A binder for this HTH arsR-type domain-containing protein, from bacteria, faces a problem of mixed chemistry. The site is mostly helical, with tryptophan, leucine and isoleucine side chains set among glutamates, serines and a glutamine. A nanobody must cover the greasy surface without leaving those polar neighbors short of partners.

Target sequence: MVIFKALSDMTRLKIMWLLLSIDSKICVSEIIDVLGENQYNVSKHLKVLKNADLIYEKKEGKWNFYHYRTSNDEFDAAIRQTVLTIPEELMKEEIKRCQKRLSMRVDGKCVVGTESRNW

Starting nanobody: QVQLVESGGGLVQAGGSLRLSCAASGFTFSIPLTAWFRRAPGKEREFVAAIIWSDGSTFYTDSVKGRFTISRDHAKNTVSLQMNSLRPEDTAVYYCAASNFTRRSTSELAYAYWGQGTRVTVSA

The two are predicted to dock like this:
Amino acid sequence: MVIFKALSDMTRLKIMWLLLSIDSKICVSEIIDVLGENQYNVSKHLKVLKNADLIYEKKEGKWNFYHYRTSNDEFDAAIRQTVLTIPEELMKEEIKRCQKRLSMRVDGKCVVGTESRNW
Amino acid sequence: QVQLVESGGGLVQAGGSLRLSCAASGFTFSIPLTAWFRRAPGKEREFVAAIIWSDGSTFYTDSVKGRFTISRDHAKNTVSLQMNSLRPEDTAVYYCAASNFTRRSTSELAYAYWGQGTRVTVSA
Repeated sequence: MVIFKALSDMTRLKIMWLLLSIDSKICVSEIIDVLGENQYNVSKHLKVLKNADLIYEKKEGKWNFYHYRTSNDEFDAAIRQTVLTIPEELMKEEIKRCQKRLSMRVDGKCVVGTESRNW
Repeated sequence: QVQLVESGGGLVQAGGSLRLSCAASGFTFSIPLTAWFRRAPGKEREFVAAIIWSDGSTFYTDSVKGRFTISRDHAKNTVSLQMNSLRPEDTAVYYCAASNFTRRSTSELAYAYWGQGTRVTVSA
């Protein structure tokens, strides 16, 4: 029940889609720039996803990274596959912005804050 | 900035072989996914083949499976497309494309970097 409630929001679905598409971690500033959302709203969505045990947070240097929490059950695998079926056409601008943000990383680390959306 | 440069295009007889190469330069970042697309005269650009750099896994469009092989060379930072048993319908401009995503995708929307293309003509 908690998992379906956590996924019953378009912004949270987009966050999960991004995490699964890059098969790695993403920092808060990247999520904000990619989604075009304000920091408060993004933080609320991340808290909901974390409370549903879908993601976890880890601090690396001065940046907080979020990771998809992989479990070894078929329900999790089905959820992941379902999220990945969201058409890329619905994510056009998010894909473009995410590709740009990932190109700005140094040694796989987030080095640029939210002002980077004007680059 | 990332630049992709294709080479190896040309004219070849049906049944022949050609090897395309894509060189990447100006990298300050890893490129997890590299693909080839093609545009035949009068048609939309279509996916041909892709390779994931980290594990070397590959995927192909059905019409080229068994005839084309995509491969990577870490030392040269290149991706190649070996095209065997070529047919006139393989005539197209072939484009190298790259993505920072590791997600398997055959949609050009998922690819951020593009070369200018190299022409392949297969004569009957």

Every structure here, and every gain, loss or tie, is a computational estimate rather than a measurement. Numbering is sequential along each chain, with no antibody scheme. Each variant is made from the best design so far, the incumbent, and edits lie in the binder's CDR3 loop unless noted.

## F29L

Binder Phe29, in CDR1, only grazes target Leu102. How is binding affected by F29L?

Result: Hardly at all, in the prediction. Leu29 makes no lasting contact, suggesting that the ring contributes little. The starting design remains the incumbent.

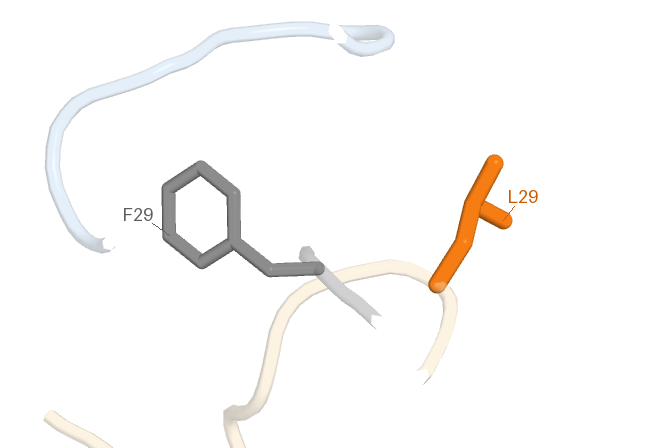
F29L, with the old binder overlaid on the new pose, the old side chain gray and the new orange; target residues, blue in close-ups, are too distant to appear. Throughout, dashed lines are the polar contacts of just the one model drawn; the description keeps to bonds found in a majority of the models.

## F101R+R103Q

Binder Phe101 nestles against target Trp17, Ser21, Ile22, Ile95, Cys98, Gln99 and Leu102. Binder Arg103 lies along target Trp17, Ser21 and Leu84 and forms a salt bridge with Glu88. What would you expect from F101R+R103Q?

Result: A steep predicted decline, with no reliable pose. Putting charge into a greasy patch and removing a salt bridge are both plausible causes.

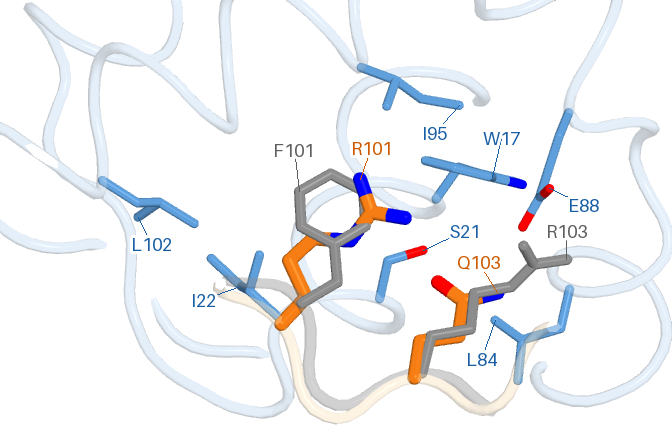
F101R+R103Q overlaid on the earlier pose, near target Trp17, Glu88 and Ile95.

## R103Y+A112N

Besides its salt bridge, binder Arg103 hydrogen-bonds to the backbone of target Leu84. Binder Ala112 rests on target Gln99. How would R103Y+A112N change engagement?

Result: Modelled engagement weakens greatly, and the pose is uncertain. Tyrosine cannot replace arginine's charge, which may matter, though Asn112 could share the blame.

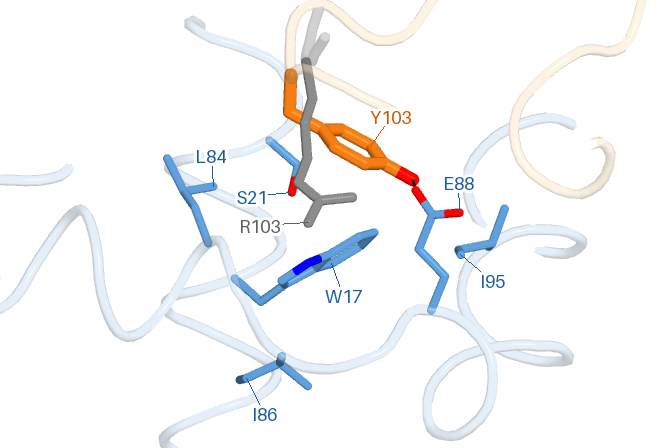
R103Y beside target Trp17, Leu84 and Glu88.

## S107E+L109E

Binder Ser107 hydrogen-bonds to target Glu88, while binder Leu109 leans on target Glu89 and Lys92. Does S107E+L109E make a better binder?

Result: No, it is predicted to be far poorer. No dependable pose emerges, but two new carboxylates would probably be repelled by the target's glutamates.

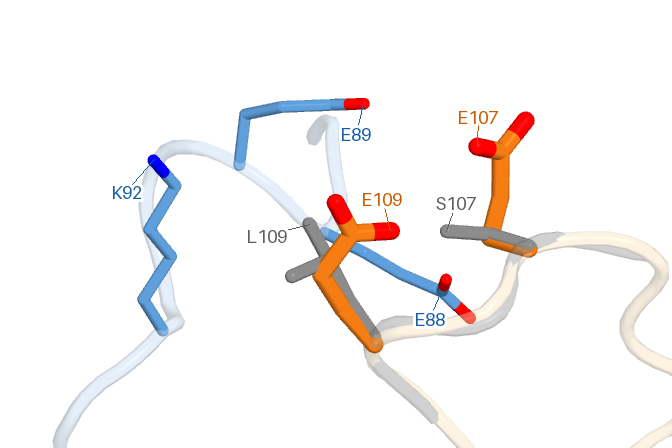
S107E+L109E overlaid on the earlier pose, with target Glu88, Glu89 and Lys92.

## S107G+L109I

S107G+L109I removes the serine facing target Glu88 and moves the branch point of the leucine touching target Glu89 and Lys92. Does it reduce the binder's hold?

Result: Yes, the computed hold is reduced, and the new contacts are unclear. Glycine may make the loop too flexible, although this pair cannot separate the two effects.

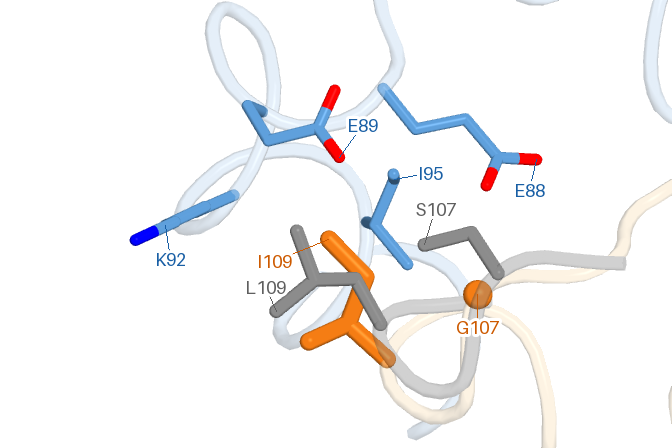
S107G+L109I with target Glu88, Glu89, Lys92 and Ile95.

## F101L+T102I

Binder Phe101 covers the greasy patch, and its neighbor Thr102 hydrogen-bonds to the backbone of target Ser21 and Ile22. How is binding affected by F101L+T102I?

Result: Negatively, by prediction, with no trustworthy pose. One possibility is that isoleucine, being nonpolar, suits the target's exposed backbone poorly.

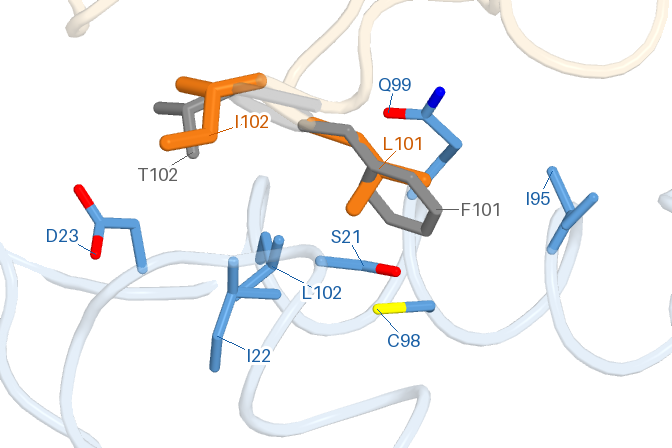
F101L+T102I near target Ser21, Ile22, Asp23 and Ile95.

## N100S+F101N

Binder Asn100 hydrogen-bonds to target Gln99 and touches target Leu102, beside the patch under binder Phe101. What outcome would you anticipate for N100S+F101N?

Result: A large decline in expected binding. The pose is unresolved, but a small, polar asparagine seems a poor substitute for a ring covering hydrophobic surface.

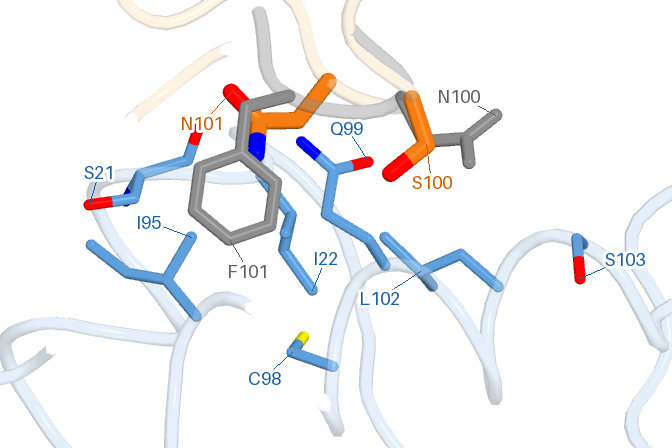
N100S+F101N overlaid on the earlier pose, near target Ile95, Gln99 and Leu102.

## T102V+Y113L

Binder Thr102 offers its hydroxyl to the target backbone, whereas binder Tyr113 merely brushes target Gln99 and Ser103. What does T102V+Y113L do to engagement?

Result: It sharply weakens predicted engagement, leaving no clear pose. Valine resembles threonine in shape but lacks its polarity, a possible cost here. Losing the tyrosine might also disturb the loop's base.

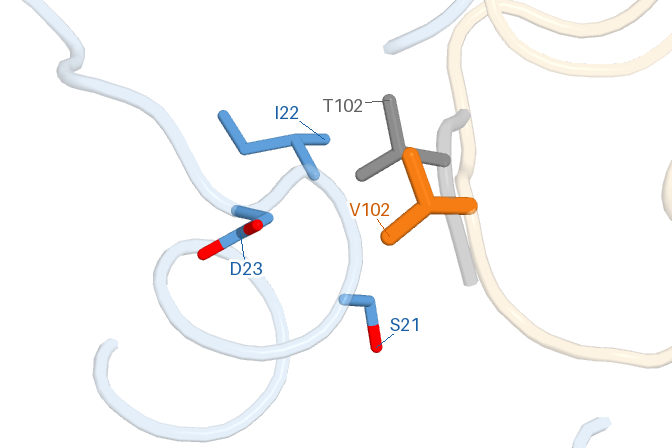
T102V with target Ser21, Ile22 and Asp23.

## F101T+S105K

Binder Phe101 sits against target Trp17 and Ile95, and binder Ser105 hydrogen-bonds to target Glu88. Is F101T+S105K better than the incumbent?

Result: No, it is computed to bind far less well and cannot be placed reliably. Lysine could in principle pair with the glutamate, but threonine is probably too small and polar for the greasy patch.

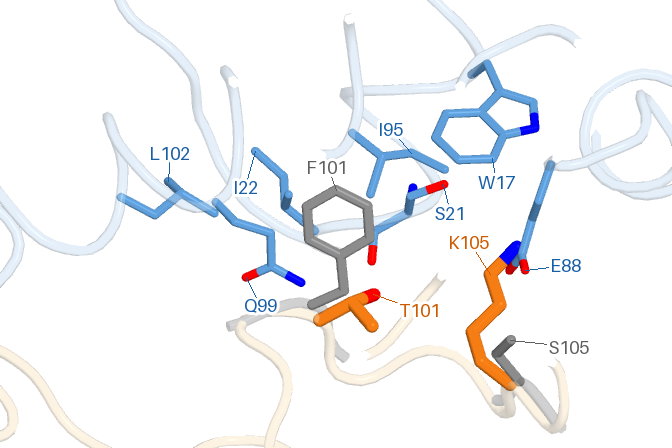
F101T+S105K overlaid on the earlier pose, near target Trp17, Glu88 and Ile95.

## I31L+A110F

Binder Ile31, in CDR1, has no stable target contact, and binder Ala110 bonds to target Gln99 through its backbone. Does I31L+A110F loosen the hold?

Result: No, the predicted hold is about the same. Leu31 stays out of contact, while Phe110 keeps the backbone bond and reaches target Trp17, Glu88 and Ile95. Target Gln99 gains a hydrogen bond with binder Leu109 but loses some with binder Ser99 and Asn100, so the changes may cancel. Neither edit is kept.

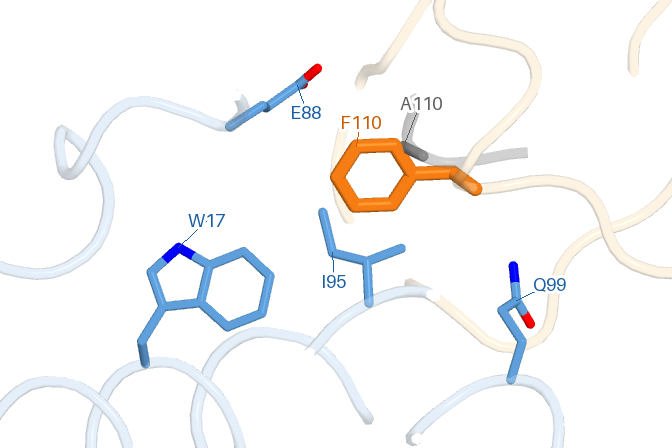
A110F with target Trp17, Glu88, Ile95 and Gln99.

## F29W+S99Y

In CDR1, binder Phe29 skims target Leu102; in CDR3, Ser99 hydrogen-bonds to target Gln99. How does binding respond to F29W+S99Y?

Result: Very negatively, in the model, with no convincing pose. Both edits add bulk, and tyrosine may not fit where a small serine meets the glutamine.

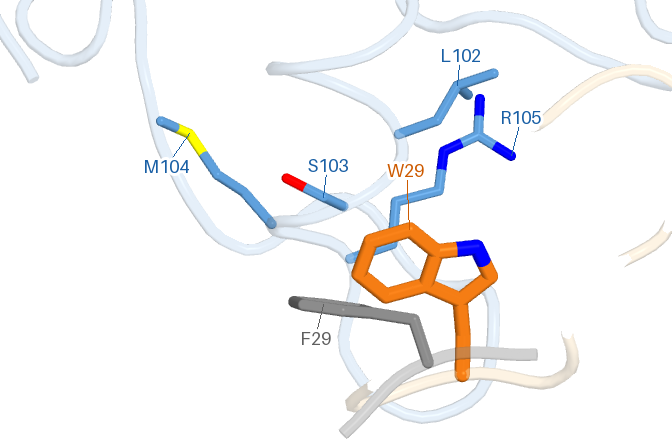
F29W overlaid on the earlier pose, with target Leu102, Ser103, Met104 and Arg105.

## S107N+L109K

Binder Ser107 bonds to target Glu88, and binder Leu109 lies against target Glu89 and Lys92. What would you expect of S107N+L109K?

Result: A large predicted decline, with contacts uncertain. Variants with either charge at binder position 109 have now fared badly, hinting that it needs hydrocarbon packing, though both also alter Ser107.

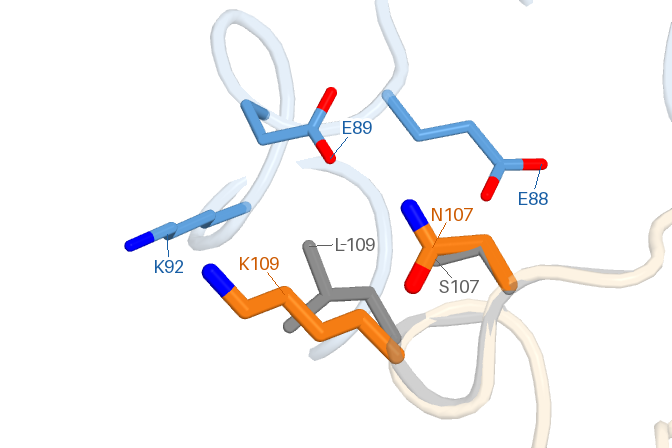
S107N+L109K overlaid on the earlier pose, with target Glu88, Glu89 and Lys92.

## N100I+A112L

Binder Asn100 and Ala112 both meet target Gln99, through hydrogen bonds and packing respectively. How would N100I+A112L alter engagement?

Result: Computed engagement is much weaker, and no pose is secure. Leucine may crowd the space alanine occupies, or isoleucine's branch near the backbone may strain the loop.

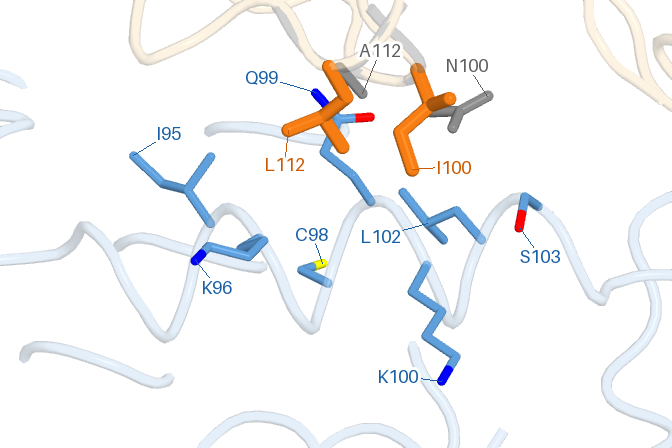
N100I+A112L overlaid on the earlier pose, near target Gln99, Leu102 and Ser103.

## N100L

The amide of binder Asn100 hydrogen-bonds to target Gln99, and the residue also touches target Leu102. Does N100L alone give a better binder?

Result: Yes, it is the better predicted binder and becomes the incumbent. Leu100 keeps the backbone bond to target Gln99 and packs against target Leu102 and Ser103, while binder Leu109 gains contact with target Glu88. Nonpolar packing apparently outweighs the amide's bonds, perhaps because those must compete with water.

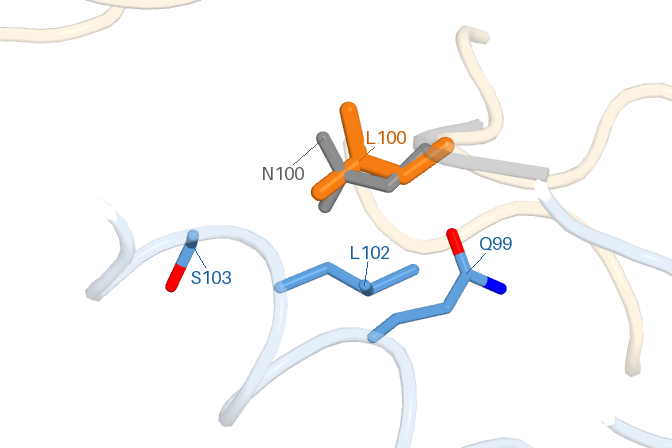
N100L with target Gln99, Leu102 and Ser103.

## A110F

In the new incumbent, Ala110 still offers only a backbone bond to target Gln99. Does A110F reduce the hold?

Result: No, the modelled hold is essentially unaffected, and the edit is not kept. Phe110 again reaches target Trp17, Glu88 and Ile95, and binder Thr102 and Ala112 gain hydrogen bonds. However, binder Arg103 loses its salt bridge and its contact with target Trp17, which may offset those gains.

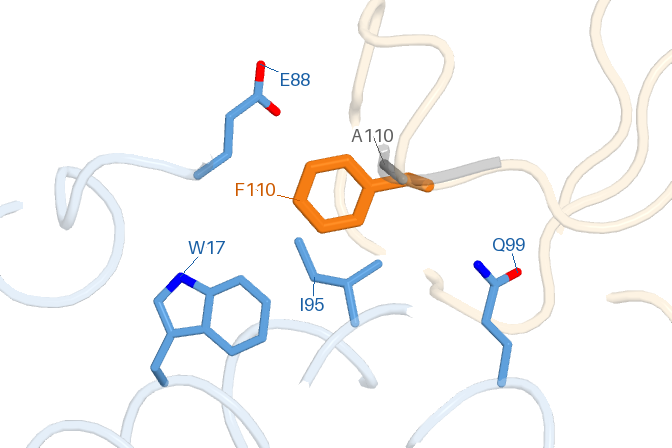
A110F beside target Trp17, Glu88, Ile95 and Gln99.

## T102N+L109I

The incumbent's Thr102 bonds to target Ser21 through both backbone and hydroxyl, and its Leu109 touches target Glu88, Glu89 and Lys92. How is binding affected by T102N+L109I?

Result: Positively, by prediction, and both edits carry forward. Asn102 retains the backbone pairing and rests against target Asp23, while Ile109 keeps leucine's partners. Binder Arg103 gains a hydrogen bond to target Ser21, though it and Phe101 shed some packing. Asparagine may suit this polar edge, but neither edit can take sole credit. Ile109's presence here also points toward glycine as the trouble in S107G+L109I.

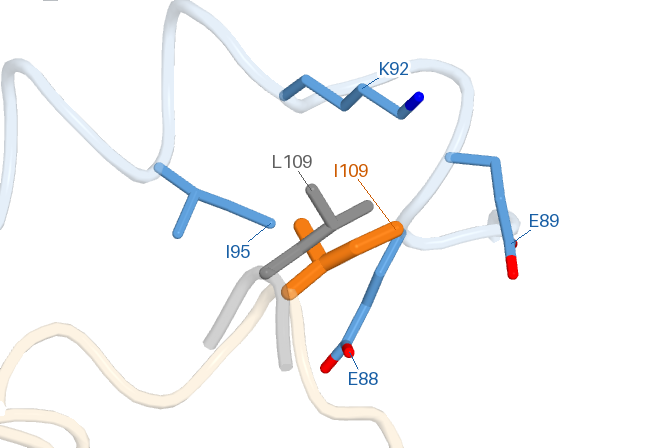
L109I with target Glu88, Glu89, Lys92 and Ile95.

## F101L+A110F

Binder Phe101 now touches target Trp17, Ser21, Ile95, Cys98 and Gln99, and binder Ala110 keeps its backbone bond to that glutamine. What would you anticipate from F101L+A110F?

Result: A predicted improvement, and a new incumbent. Leu101 trades target Trp17 for Ile22. Phe110 keeps the backbone bond and settles against target Glu88, which loses its hydrogen bond to binder Ser107 but retains its salt bridge to binder Arg103. The smaller leucine may make room for the new ring, which would explain why earlier A110F variants only tie.

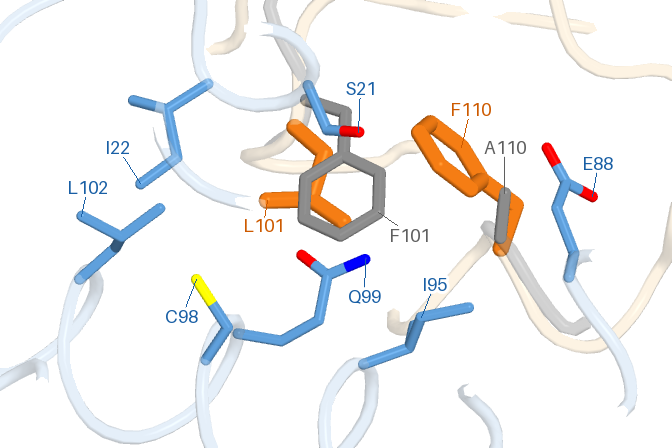
F101L+A110F near target Ile22, Glu88, Ile95 and Gln99.

## What this target wants

The overall best design carries N100L+F101L+T102N+L109I+A110F. It is predicted to bind far better than the start, with moderate confidence in the modelled interface.

Final sequence: QVQLVESGGGLVQAGGSLRLSCAASGFTFSIPLTAWFRRAPGKEREFVAAIIWSDGSTFYTDSVKGRFTISRDHAKNTVSLQMNSLRPEDTAVYYCAASLLNRRSTSEIFYAYWGQGTRVTVSA

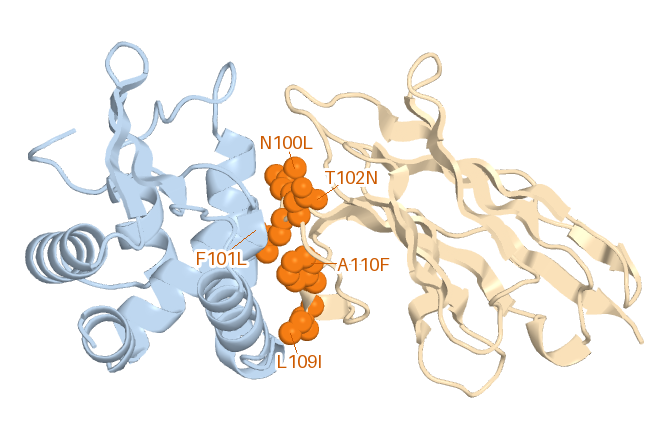
The final complex, with the target pale blue, the binder pale orange and side chains that differ from the start as orange spheres.

The predictions favor an interface carried by CDR3, with hydrophobic side chains at three binder positions: leucine at 100 against target Leu102, leucine at 101 in the patch around target Ile22 and Ile95, and isoleucine or leucine at 109 along target Glu88 and Lys92. Phenylalanine at binder position 110 is part of a gain only alongside Leu101.

Around that packing, they favor a polar residue at binder position 102, arginine at 103 to pair with target Glu88, and backbone bonds to target Ser21 and Gln99. The binder's small Ser99, Ser105, Ser107 and Ala112 seem best retained. The things to avoid, inferred from paired edits, are polar or charged side chains at binder position 101, nonpolar ones at 102, loss of the charge at 103, and either charge at 109.